# Designing a minibinder against a plasmid stabilization system protein

The target was a plasmid stabilization system protein.

Target sequence: MQKGMLFLIPYGVMAVNDFKERYTKDFLKDLKKIKSDFSLQERLKSKIQEILKNPYHYKSLRNVLKNRRRTHISSFVLIFEVIDSEGVVAFHVFKHHDEVY

Starting binder: VSRLLSLLMKFTTNLSWSDIIDIFEDLLEYAESGLLNKREVREIRRYYKKTANPENAHLFEQMIDIVEEELDEEEENQ

Predicted complex (target, then binder):
């Protein structure tokens, strides 16, 4: 058994490693709208990597969407869902906050 | 045809995350517009499997699956 490596523990489907990303069709359509904003895309990429390392750090949405969490990049809202059974974070929304609420 | 060849040529470079996202945003638009068919998707997938950087394999497979799903939805709406 090696320290700092994955502990292969029978705790269900999730390993100690980072979650894997899953993009949705709606998410890709949102990203198309910011295609020319290279700075925003770079910050989004970085934020996605942060989220994959610790998705539970972020605030849950309320009511029927409580499995979804959110954060912000500038005036944009990033909404994602943690699917523990698959070890996956599904990214659903990246829109200006005026379009979300 | 020329459009497909241009897209396939992009898969032979060292692509960034943003590059890959841009390619598949375009492919998804083509699928929605009826400008891409399942045969072309199969050729893109075959070409990618032969040439893709292993670091990007997960992302490419996921993205091409999304495009194929869109094509399936377009057929159902006919």
């Amino acid at each position: 058994m090696q320290k700092g490596m994955l502990f292969l523990i029978p705790y269900g489907v999730m390993a100690v490693n980072d979650f894997k990303e899953r993009y949705t069709k709606d998410f890709l359509k949102d990203l198309k709208k910011i295609k020319s904003d290279f700075s925003l895309q770079e910050r989004l990429k970085s934020k996605i990597q942060e989220i994959l390392k610790n998705p539970y750090h972020y605030k849950s949405l309320r009511n029927v969407l409580k499995n979804r969490r959110r954060t912000h990049i500038s005036s944009f809202v990033l909404i994602f869902e943690v699917i523990d059974s698959e070890g996956v974070v599904a990214f659903h929304v990246f829109k200006h906050h005026d379009e979300v609420y | 045809v020329s459009r497909l060849l241009s897209l396939l040529m992009k898969f032979t470079t060292n692509l960034s995350w943003s590059d890959i996202i841009d390619i598949f945003e375009d492919l998804l638009e083509y699928a929605e517009s009826g400008l891409l068919n399942k045969r072309e998707v199969r050729e893109i997938r075959r070409y990618y499997k032969k040439t893709a950087n292993p670091e990007n394999a997960h992302l490419f497979e996921q993205m091409i699956d999304i495009v194929e799903e869109e094509l399936d939805e377009e057929e159902e709406n006919q």

Every structure and binding outcome described here came from computation, not from measurement.

1. The first variant was Q62F, in the binder's helix 4. Q62 hydrogen-bonded to the backbone of target E21 and Y23 and rested against R22. Predicted affinity was far lower, so the starting design remained the current lead. The variant could not be placed reliably on the target. A phenylalanine side chain cannot form those hydrogen bonds, which may have cost the binder an anchor.

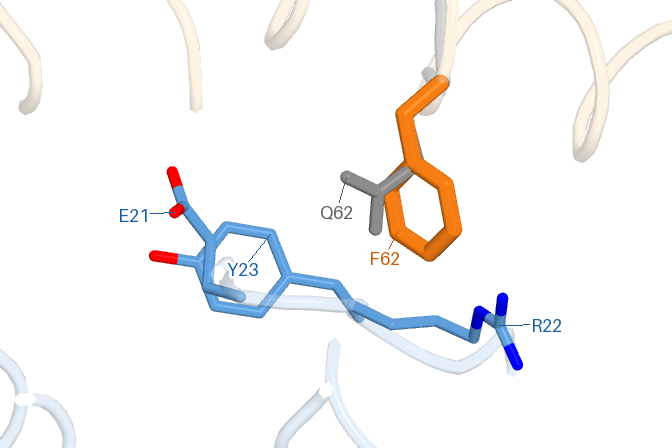
Q62F overlaid on the earlier pose, with the old side chain in gray, the new one in orange, and target E21, R22 and Y23 in blue. In every panel, a dashed line is a polar contact in that particular model; the text counts only contacts that most of the models share.

2. Next came L28F/E29R/M63E/E73H. Binder L28 touched target K25, M63 lay against target Y23 and L28, and E29 and E73 formed salt bridges with target K32 and K25, respectively. The variant was far inferior by the score and was dropped. Its binding geometry was uncertain. Removing two acidic partners for lysines, or putting a charge against a hydrophobic patch, could have hurt, but no single swap could be blamed.

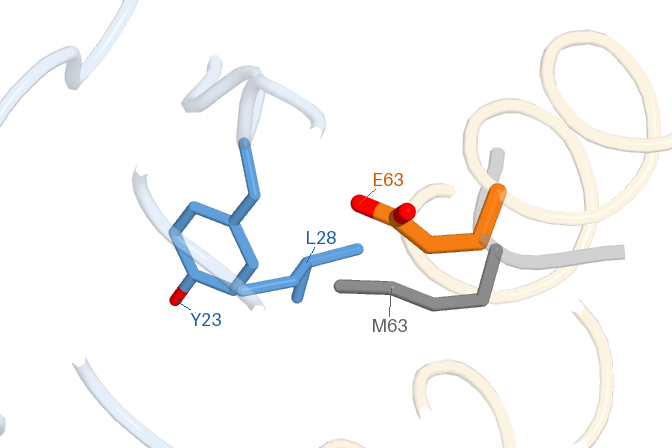
M63E, with target Y23 and L28.

3. In E25S/A52V/Q62D/I66V, three swaps fell at the interface. E25 contacted target L31 and K32, Q62 bonded to the target backbone, and I66 touched target K25, while A52 sat in a loop with no lasting contact. Predicted affinity was higher, and this became the current lead. S25 touched target K32 and hydrogen-bonded to K35, D62 kept the bond to target Y23, and V66 stayed against target K25. The binder also shifted, bringing S18, I21 and F24 against target F38, K35 and L28, respectively, while some W17 and I21 contacts disappeared. The gain may have reflected this new seating as a whole.

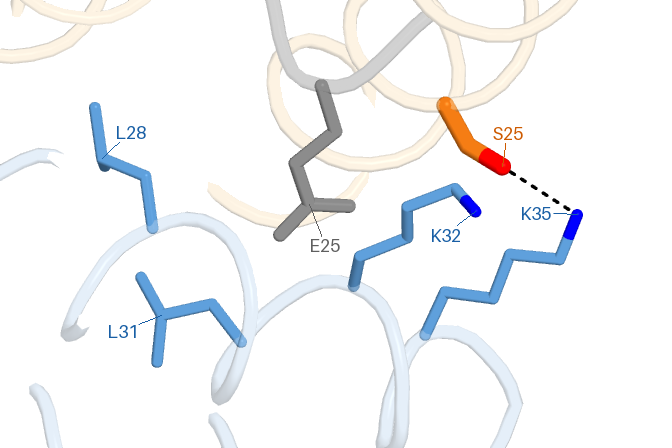
E25S, with target L28, L31, K32 and K35.

4. H58L replaced a helix 4 histidine that lay against target K20 and E21 and hydrogen-bonded to the E21 backbone. The variant was superior by the score and was carried forward. L58 kept only a packing contact with target E21, so the contacts did not explain the improvement.

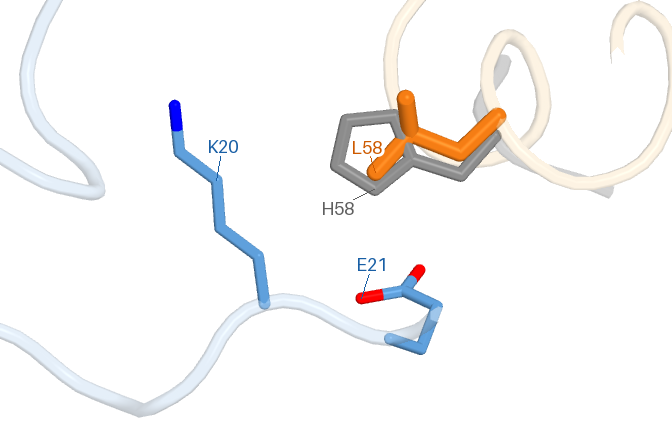
H58L beside target K20 and E21.

5. L28F was then tried alone, at a helix 2 leucine that now touched target K32. Predicted affinity was higher, making this the current lead. F28 lay against target K25 and K29, and binder E70 took over from E69 in a salt bridge with K25. The broad ring probably suited the long hydrocarbon stems of the lysines. A useful swap had thus been hidden among the four in variant 2, although the surrounding design had since changed.

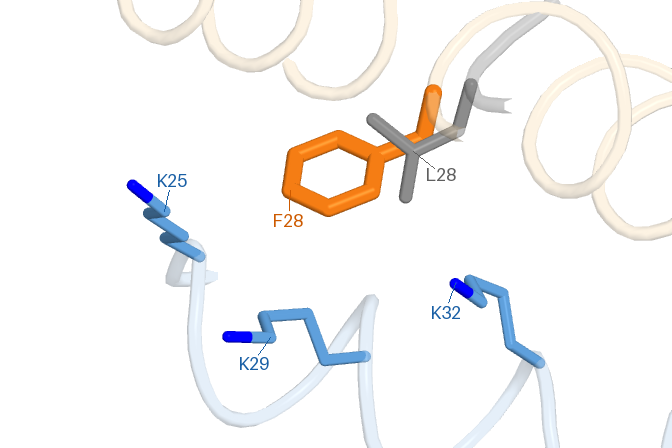
Binder L28F among target K25, K29 and K32.

6. D62N removed the charge from an aspartate that touched target Y23 and hydrogen-bonded to its backbone. The result was inferior by the score, and D62 stayed. Asparagine made the same contacts, so these alone gave no explanation. The negative charge may have been useful near basic target residues such as R22.

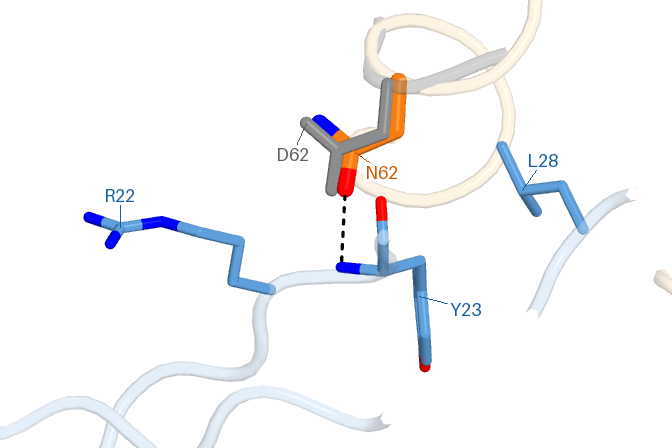
D62N, with target R22, Y23 and L28.

7. T13P put proline in a binder loop, where threonine had no persistent contact with the target. Predicted affinity was about the same, and the swap was not kept. Proline gained no contact either, and the loop apparently tolerated its rigidity.

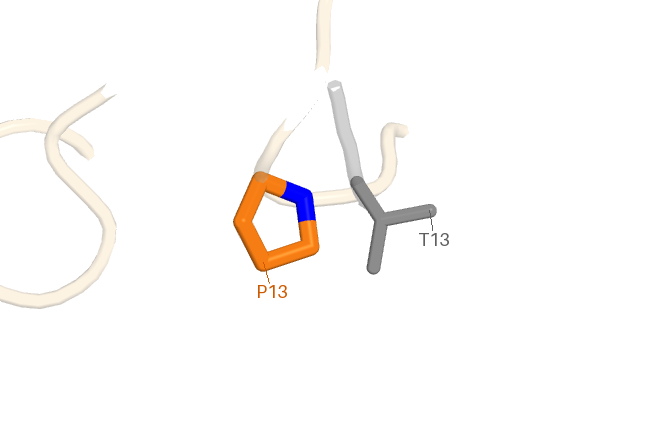
T13P, with no target residue close enough to draw.

8. E69S shortened a helix 4 glutamate that only grazed target K25. The variant was roughly level by the score, leaving the current lead in place. Serine made no lasting contact, and little was probably lost because binder E70 already paired with that lysine.

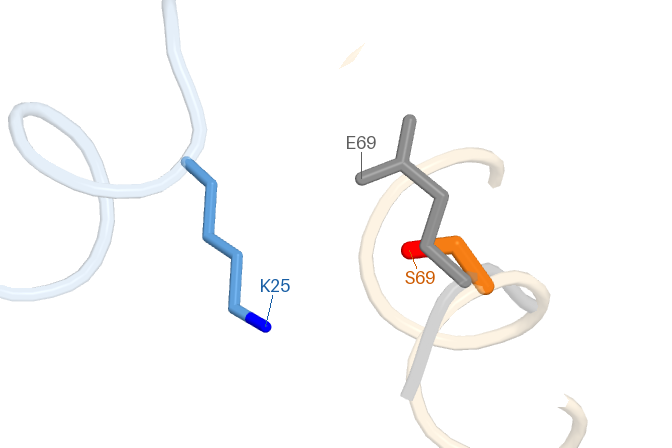
E69S near target K25.

9. W17F/D65R/E74V changed a helix 2 tryptophan that nestled against target L31, Q41, L44 and K45, along with two helix 4 residues that had no regular partners on the target. Predicted affinity was higher, and all three swaps entered the current lead. F17 touched target Q41, L44, K45 and I48, while its neighbors S18 and I21 gained contacts with Q41. R65 hydrogen-bonded to the backbone of target Y23, and V74 stayed out of contact. A better-fitting ring and arginine's longer reach were both plausible causes, but neither was tested alone.

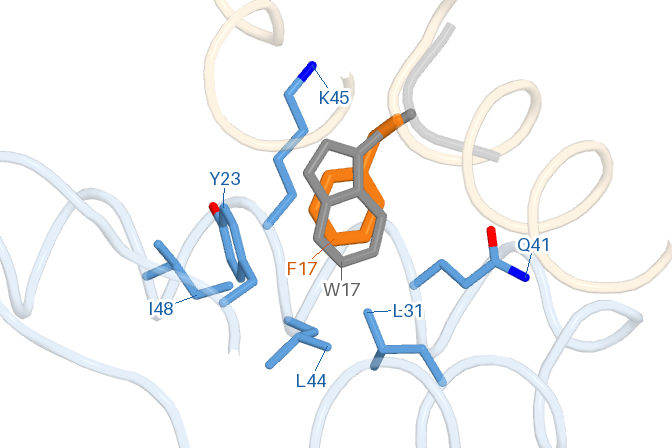
W17F, with target Y23, L31, Q41, L44, K45 and I48.

10. L59E swapped a helix 4 leucine that rested on target Y23. By the score, the variant was far inferior, and leucine was retained. E59 still touched Y23 but sat close to target E21, and the salt bridge from binder E55 to target K45 disappeared. Repulsion between E59 and E21 was a likely cause.

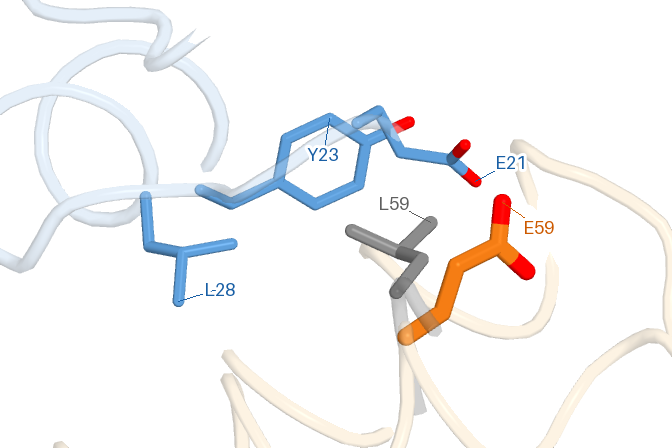
L59E, with target E21, Y23 and L28.

11. S6R changed a helix 1 serine that lay outside the interface. Predicted affinity hardly moved, so the current lead stood. Even the much longer arginine found no stable partner on the target, which probably explained the lack of effect.

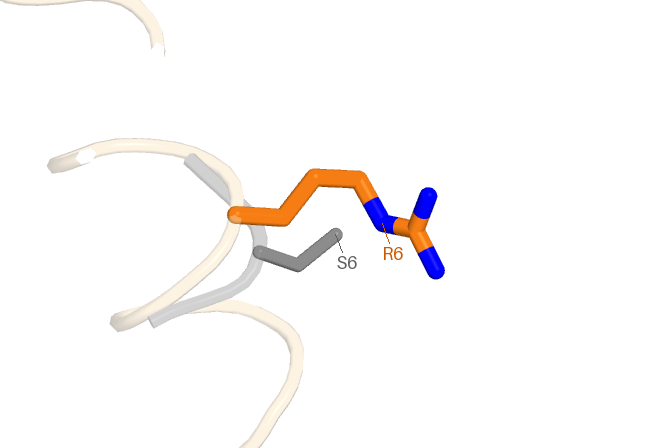
S6R, with no target residue within drawing range.

12. E29D shortened the helix 2 side chain that formed a salt bridge with target K32. The two designs were comparable by the score, and E29 remained. Aspartate preserved the bridge, suggesting that the exact length of the acid mattered little here.

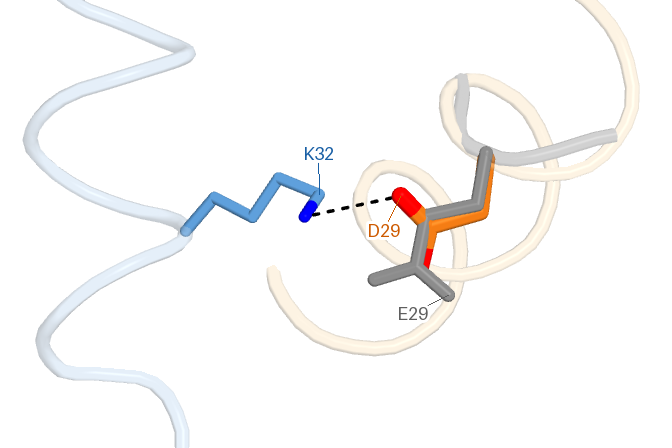
E29D beside target K32.

13. F17T/S18T/F24M/V66Q altered four interface residues. F17 sat against target Q41, L44, K45 and I48, and S18 touched target F38 and bonded to Q41. F24 contacted target L28 and K32, and V66 met target K25 and L28. Predicted affinity was much lower, and the variant was discarded. No dependable model of the complex emerged. Losing two aromatic rings and a hydrophobic valine may have removed too much packing, though the effects could not be separated.

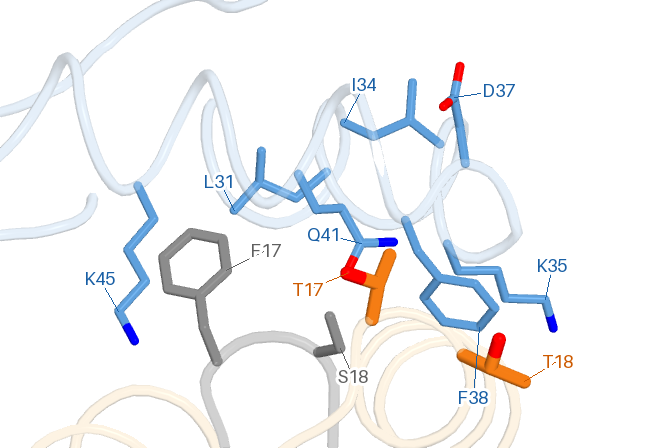
F17T/S18T overlaid on the earlier pose, with target residues including L31, K35, F38, Q41 and K45.

14. In D22F/D62L/R65Y, the original D22 only brushed target K35, while D62 and R65 both hydrogen-bonded to the backbone of target Y23. This combination proved far inferior by the score and was not adopted. F22 touched target K35, L62 met target Y23, T24 and L28, and Y65 reached target K25. Both backbone hydrogen bonds were gone, however, and the added packing apparently could not compensate.

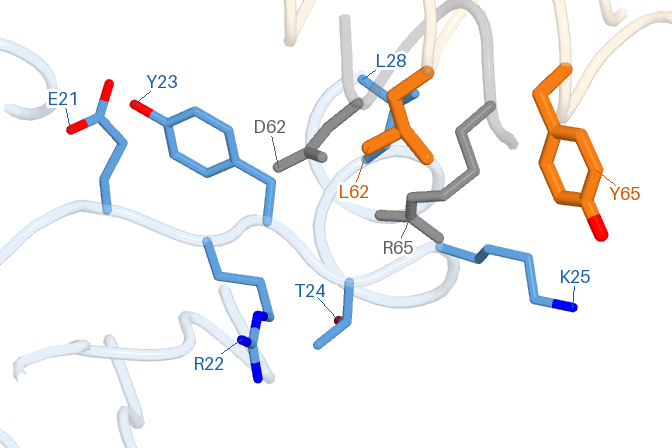
D62L/R65Y, with target E21 through K25 and L28.

15. F24M isolated one swap from variant 13, replacing the helix 2 ring that lay against target L28 and K32. Predicted affinity was far lower, so F24 stayed. Methionine touched only target L28, and binder S18 lost its contacts with target F38 and Q41. The rigid ring may have helped seat the helix in a way that a flexible chain could not.

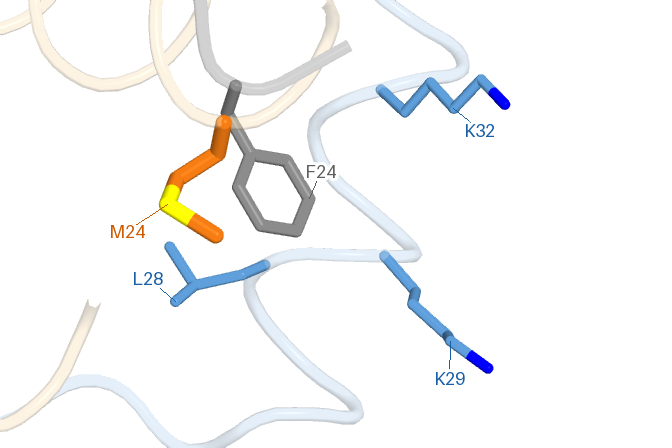
F24M, with target L28, K29 and K32.

16. F17L/I21V/M63K changed the ring that contacted target Q41, L44, K45 and I48, an isoleucine against target L31, K35 and Q41, and a methionine that skimmed target L28. The variant was markedly inferior by the score, and the current lead was unchanged. Its position on the target was too uncertain to assign contacts. Smaller side chains on helix 2 or a new charge near target L28 could each have contributed.

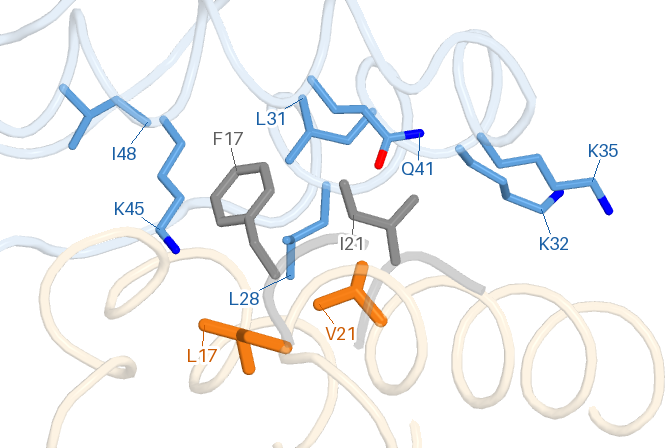
F17L/I21V overlaid on the earlier pose, with target residues including L31, K35, Q41, K45 and I48.

The best design overall was variant 9, which carried W17F/E25S/L28F/A52V/H58L/Q62D/D65R/I66V/E74V relative to the start. Its predicted affinity was far higher than that of the starting binder, and its interface was modelled with confidence.

Final binder: VSRLLSLLMKFTTNLSFSDIIDIFSDLFEYAESGLLNKREVREIRRYYKKTVNPENALLFEDMIRVVEEELDEVEENQ

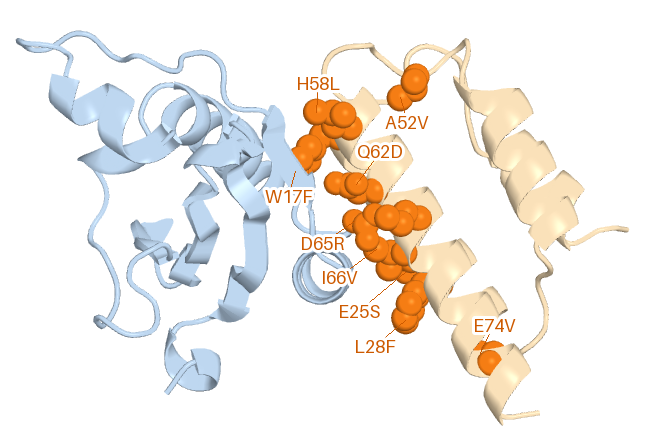
The final complex, with the target in pale blue, the binder in pale orange, and side chains that differ from the start as orange spheres.

Against this target, the predictions favored a hydrophobic face on binder helix 2. F17 met target L44 and I48, I21 met target L31, and F24 and F28 lay against target L28 and nearby lysines. Single swaps supported phenylalanine over methionine at binder position 24 and over leucine at 28. Small polar residues at 18 and 25 added hydrogen bonds to target Q41 and K35.

On helix 4, the favored design had leucines at 58 and 59, valine at 66, and D62 and R65 bonding to the backbone of target Y23, with aspartate preferred to asparagine at 62. Binder acids complemented the target's lysines: E29 or D29 with K32, E55 with K45, and E70 and E73 with K25. The swaps at binder positions 6, 13 and 69 made little difference. The predictions argued against an acid at 59, a hydrophobic residue at 62 and, on the evidence of combined swaps only, shrinking the hydrophobic side chains at 17 and 21 below phenylalanine and isoleucine.